# Tuning a minibinder against a GIY-YIG nuclease

The target is a GIY-YIG nuclease family protein from Bacteroidota.

Target sequence: MRQYNFFTYILTNHDRTVLYTGVTKDLEIRLIQHYFGSDNKDSFTAKYKCFYLVWFERHQYVQHAIDKEKQIKGLSRNKKIAMIEAENKNWTFLNKEIMEWPPIDPRADSSLRSE

Starting binder: MSRRERRRAIRRAERALRRALRRFRRQKRALRQFRAAAGPGVPLSELFRNPAFSRLFNKLVRIMDRIERILRRLFRLEAMQ

Modelled complex:
């Protein structure tokens, strides 16, 4: 069994109305890519502006990360909310724990918002 | 797919994963070296204005995308058990 850092994670949009579940080898690099939008403008996260990390879990084995992703994707919305709130009651954006913060807001005109 | 074919596909995917992980580590070091050479405290927003940085970062993301594809293929192959 291979022992590498893998992450299962959940992103949301600014208003916390849309959820995206993913798996990655490097959470920092993936969050930077989601936020700055450098590669795939047609992706779900770019389309729905799901840039904000609200939950993650590190896995020593790749199988565990993929199994967790499958588990989460199979949960009802209410169960996903309960899972997130068990560790992140206030839905705090956790990006600053992982990547450089504050990031440039990828919305059309970030000058209209406090950064 | 036979059990023998599945086991061979798993071994091929595992080798591809190891290669992609080595490439990932090398590319990540290259990115860190670029940031260090640019100077302390240069924010990501400024770095992404430099096409050289964007190219290095995009290459790293492509390697990560390949790792994810290999991982999902391994999972599908193992689920055929």
């Amino acid at each position: 069994m291979r022992q590498y850092n893998f992450f299962t994670y959940i992103l949301t949009n600014h208003d916390r109305t849309v959820l995206y579940t993913g798996v990655t080898k490097d959470l920092e690099i993936r969050l930077i890519q989601h936020y700055f939008g450098s590669d795939n403008k047609d992706s779900f996260t770019a389309k729905y502006k799901c840039f904000y990390l609200v939950w993650f879990e590190r896995h020593q084995y790749v199988q565990h990360a993929i199994d967790k992703e499958k588990q989460i994707k199979g949960l009802s919305r209410n169960k996903k909310i309960a899972m997130i709130e068990a560790e992140n009651k206030n839905w705090t954006f956790l990006n600053k724990e992982i990547m450089e913060w504050p990031p440039i807001d990828p919305r059309a005109d970030s000058s209209l918002r406090s950064e | 797919m036979s059990r023998r074919e599945r086991r061979r596909a798993i071994r091929r995917a595992e080798r591809a994963l190891r290669r992609a992980l080595r490439r990932f580590r090398r590319q990540k070091r290259a990115l860190r070296q670029f940031r260090a050479a640019a100077g302390p405290g240069v924010p990501l927003s400024e770095l992404f204005r430099n096409p050289a940085f964007s190219r290095l970062f995009n290459k790293l993301v492509r390697i990560m995308d390949r790792i994810e594809r290999i991982l999902r293929r391994l999972f599908r192959l193992e689920a055929m058990q």

Every structure and outcome here is a computed prediction, untested by experiment.

## Round 1: R62D

R62D, in the binder's third helix, makes no real difference to the prediction. Neither arginine nor aspartate keeps hold of the target, which may be why the charge can be reversed freely. The starting design stays as the template for further mutations.

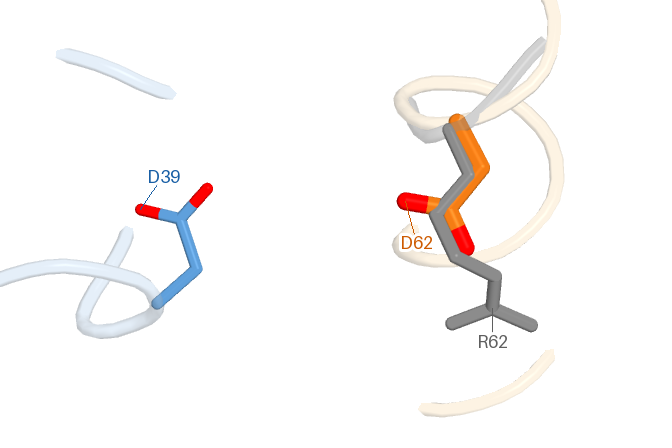
R62D near target D39, with the old side chain in gray, the new one in orange and target residues in blue. These views use one predicted model apiece and draw its polar contacts as dashes; the discussion ignores those that don't recur across predictions.

## Round 2: D65K

D65K brings a large predicted loss. The aspartate in helix 3 forms a salt bridge with target R30, despite lying near the like-charged target D39. With lysine, the binder can no longer be placed reliably. Facing R30 with a positive charge probably outweighs any relief near D39, and the template keeps D65.

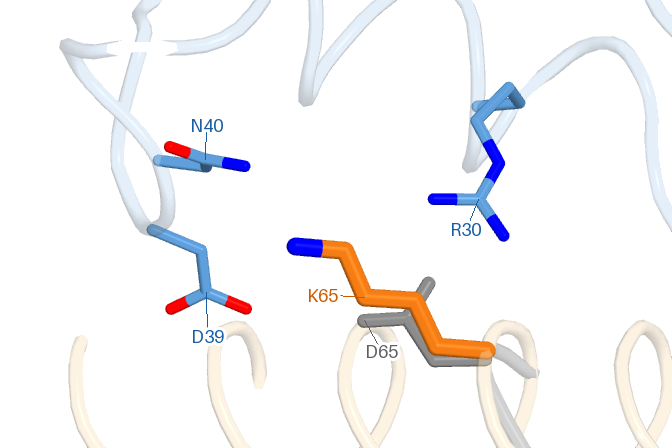
D65K laid onto the earlier pose, with target R30, D39 and N40.

## Round 3: L60F

The predicted effect of L60F is strongly negative. Both leucine and phenylalanine lean from helix 3 onto target I29, so the contacts don't explain the drop. The ring may simply be too bulky here. Leucine stays.

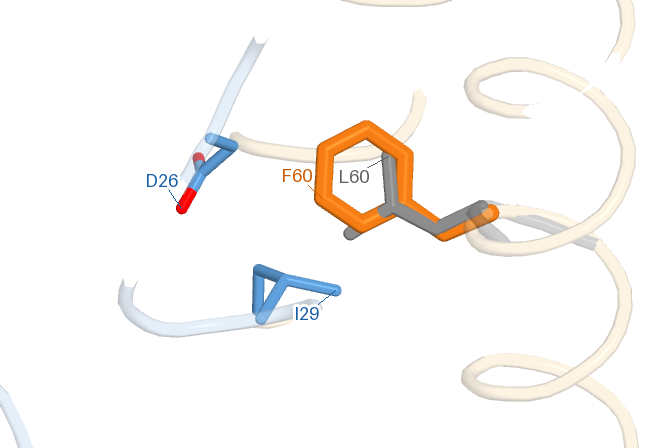
L60F beside target D26 and I29.

## Round 4: R18Y

R18Y leaves the prediction about level. This helix 1 position makes no lasting contact with the target as arginine or as tyrosine, so the ring apparently finds nothing to work with. The template is unchanged.

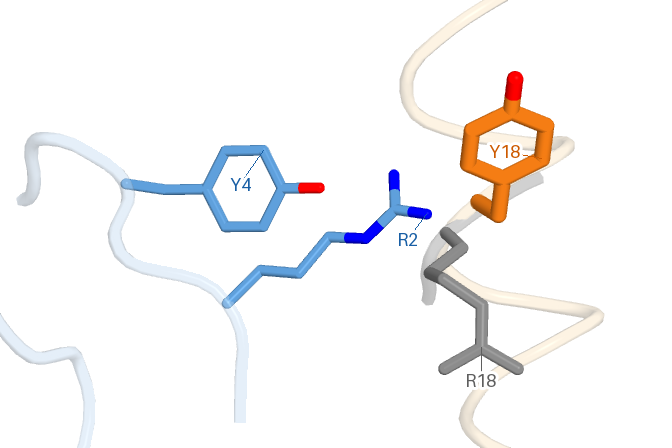
R18Y with target R2 and Y4.

## Round 5: M64A

With M64A comes a large predicted loss. Methionine reaches from helix 3 to target D26, I29 and R30, where a loop runs into a helix. Alanine loses those contacts, probably leaving a gap in the middle of the interface. The mutation is dropped.

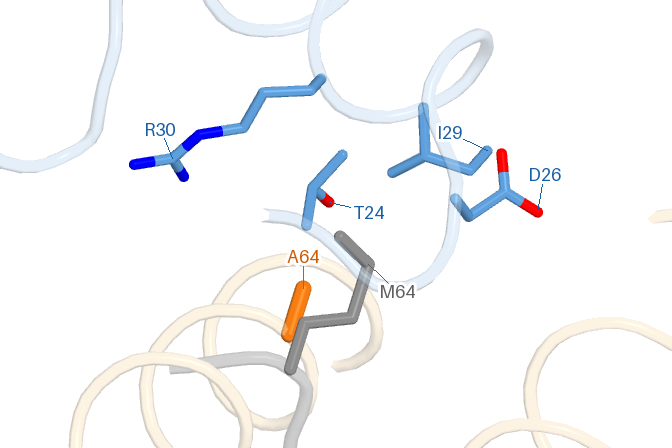
M64A with target T24, D26, I29 and R30.

## Round 6: S45M

The predicted effect of S45M is neutral. Serine in helix 2 only grazes target F36 and I104, whereas methionine rests against target I104 and D105. Extra contact at this edge seems to be worth little, and the template keeps serine.

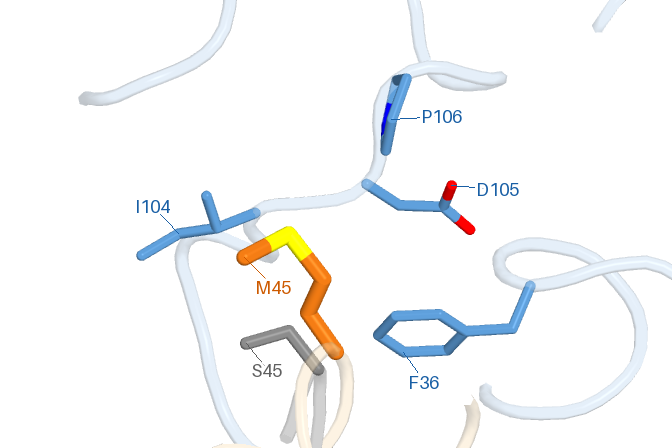
S45M with target F36, I104, D105 and P106.

## Round 7: V61D

V61D produces a large predicted loss. Valine in helix 3 sits against target Q33. Aspartate hydrogen-bonds to that residue instead, and the binder shifts. New contacts appear, including binder L17 with target V62, but binder L44 leaves target F36 and E100, and binder R35 loses its salt bridge to E100. The new bonds seem a poor trade for the original fit, so valine stays.

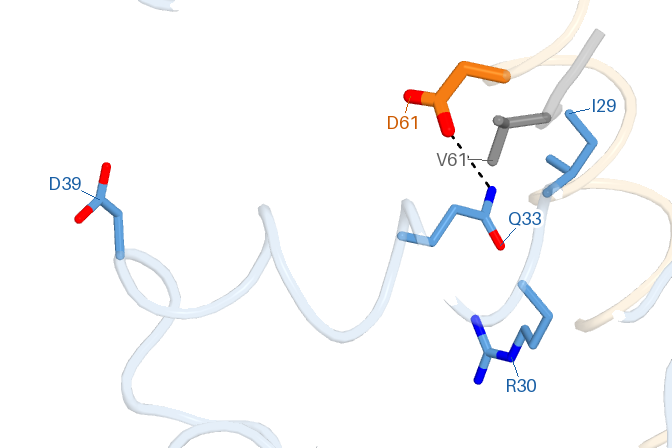
V61D with target I29, R30, Q33 and D39.

## Round 8: E78R

For E78R, the prediction holds steady. Either side chain hydrogen-bonds to target Q63 from the end of helix 3, which makes sense because a glutamine amide can both donate and accept. Added contacts, binder P43 with target I104 and binder L71 with target I66, bring no clear benefit. The template keeps E78.

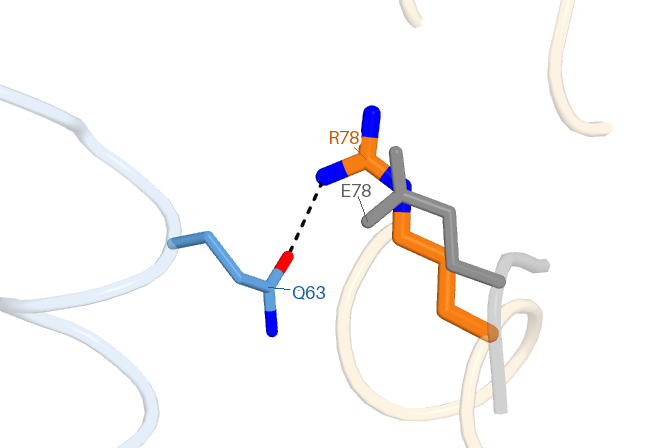
E78R beside target Q63.

## Round 9: K28Y

K28Y has a strongly negative predicted effect. The helix 1 lysine forms a salt bridge with target D26, and the tyrosine variant has no dependable binding position. A bulky, neutral ring is presumably a poor substitute for a flexible positive charge beside this acidic loop residue. Lysine is retained.

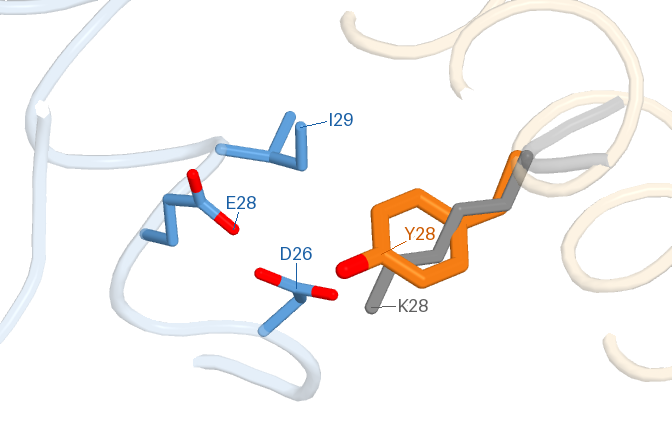
K28Y laid onto the earlier pose, with target D26, E28 and I29.

## Round 10: M64K

M64K results in a large predicted loss. Methionine's fit against target D26, I29 and R30 gives way to a complex that cannot be modelled with confidence. Lysine has the reach that alanine lacked, but its charge likely sits badly beside I29 and R30. The template stands.

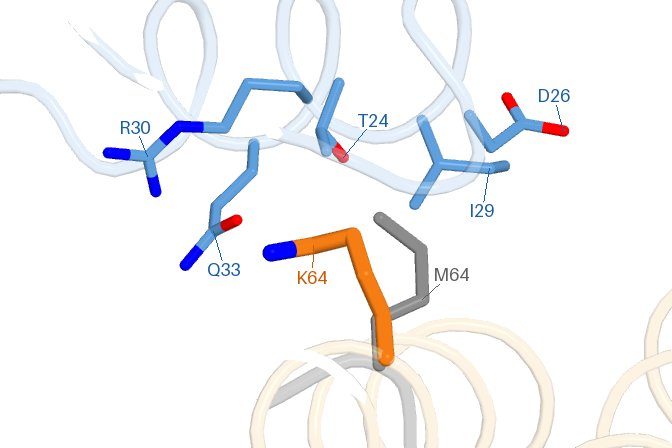
M64K with target T24, D26, I29, R30 and Q33.

## Round 11: F57Y

For F57Y, the predicted effect is sharply negative. The helix 3 ring still lies against target I29, I32 and Q33, and its new hydroxyl hydrogen-bonds to the backbone of I29 and Q33. Meanwhile, binder R35 and L44 lose their polar links to target E100. Accommodating a hydroxyl in this greasy patch may cost more than its bonds return. Phenylalanine stays.

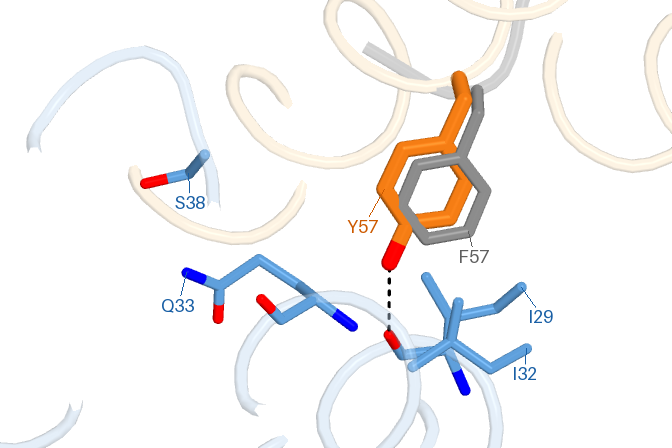
F57Y with target I29, I32, Q33 and S38.

## Round 12: L44R

L44R leads to a large predicted loss. Leucine in helix 2 nestles against target I32, F36 and E100, and also makes a backbone hydrogen bond with E100. Arginine still touches I32 and F36 but loses E100, despite the complementary charge. The hydrophobic surface probably disfavors a charged group, and the template keeps leucine.

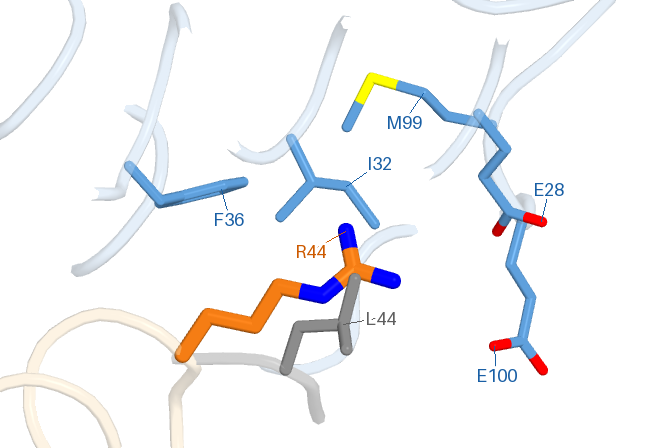
L44R with target E28, I32, F36, M99 and E100.

## Round 13: R35F

R35F registers as neither a predicted gain nor a loss. Phenylalanine gives up the helix 1 arginine's salt bridge to target E100 without finding a new partner, and binder L44 lets go of E100 too. Those links thus look dispensable, and losing them is unlikely to explain rounds 11 and 12 by itself. The template is unchanged.

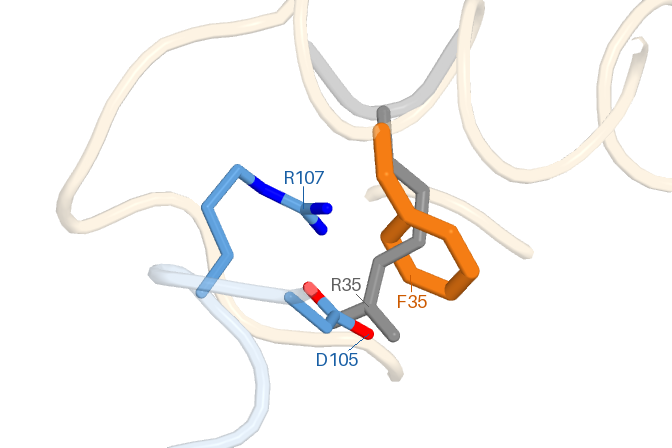
R35F, with the old binder laid onto the new pose, near target D105 and R107.

## Round 14: E68K

The predicted effect of E68K is heavily negative. Glutamate in helix 3 forms a salt bridge with target R30, while lysine holds on to nothing. The binder moves, separating its L21 from target Y4 and breaking its R35 and L44 bonds to target E100. As in round 2, repulsion from R30 is the likely cause. E68 stays.

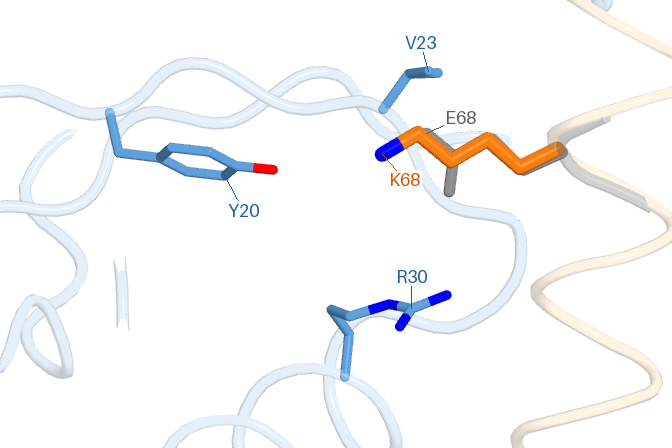
E68K with target Y20, V23 and R30.

## Round 15: Q27N

Q27N has essentially no predicted effect. Neither amide engages the target from this spot in helix 1, so shortening the side chain seems immaterial. The template keeps glutamine.

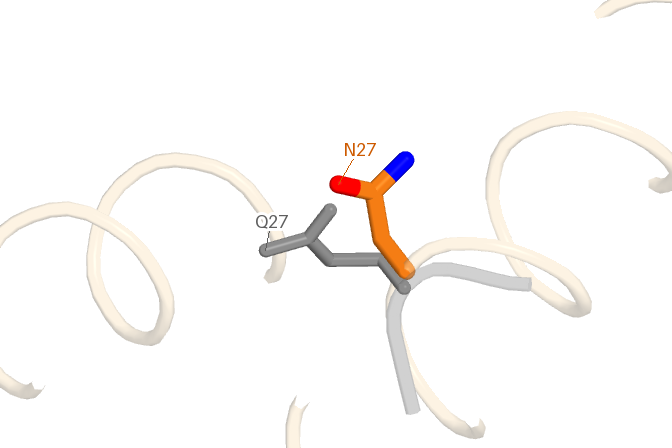
Q27N, with no target residue close enough to be drawn.

## Round 16: M64L

M64L brings a predicted gain. Leucine meets the same target residues as methionine, D26, I29 and R30, so the contacts alone don't explain it. Leucine may offer the bulk that alanine lacked, without lysine's charge, while being less floppy than methionine. This variant becomes the template.

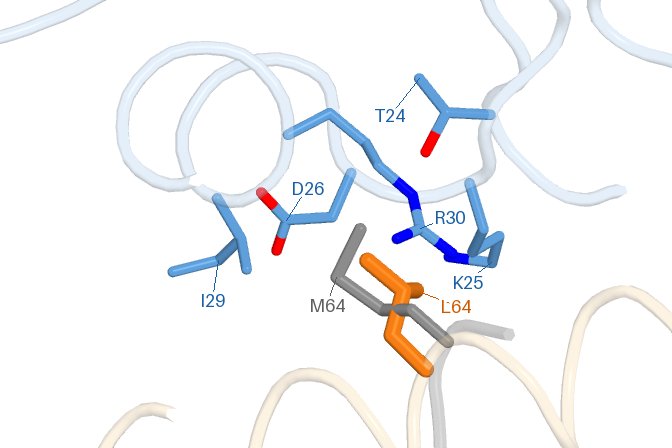
M64L with target T24, K25, D26, I29 and R30.

## Round 17: L71A

The predicted effect of L71A is positive. Like the leucine before it, alanine touches F6 on a target strand, and binder L21, L64 and I67 now all contact target K25. A smaller side chain may let helix 3 settle more snugly. The mutation joins M64L in the template.

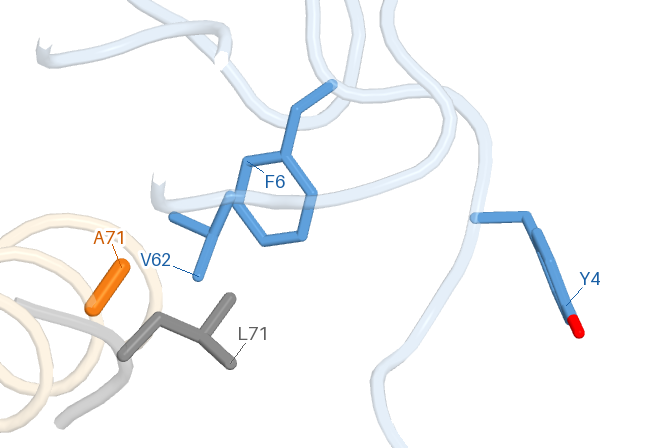
L71A with target Y4, F6 and V62.

## What this target wants

The best design carries M64L and L71A, which together give a large predicted gain over the start and a confidently modelled interface.

Final binder: MSRRERRRAIRRAERALRRALRRFRRQKRALRQFRAAAGPGVPLSELFRNPAFSRLFNKLVRILDRIERIARRLFRLEAMQ

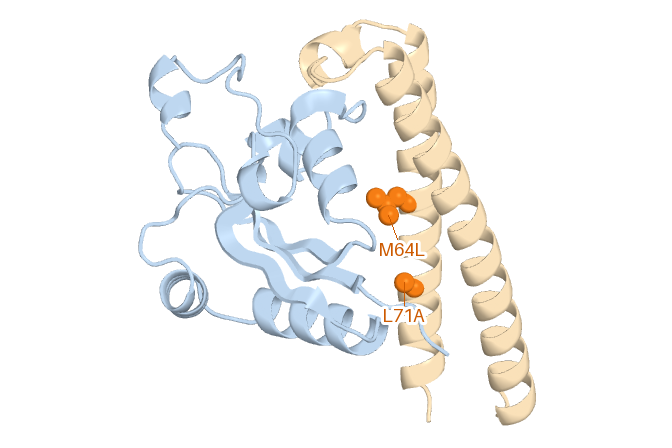
The final complex, with the target in pale blue, the binder in pale orange and the mutated side chains as orange spheres.

The predictions favor a hydrophobic face against the target helix bearing I29, I32, Q33 and F36. Binder L44, F57, L60, V61 and L64 supply it, along with the untested F48. Leucine is the best residue tried at binder position 64, while a small alanine is preferred at 71, opposite target F6.

Around that face, they favor matched charges: binder D65 and E68 for target R30, and binder K28 for target D26. Binder positions 18, 27, 35, 45, 62 and 78 each tolerate the one mutation tried, without benefit.

The changes to avoid, by these predictions, are positive charges facing target R30, loss of the binder's lysine at 28, and charged or hydroxyl groups in the hydrophobic face, even when they add hydrogen bonds. Size needs care too, with both a ring at binder position 60 and an alanine at 64 disfavored.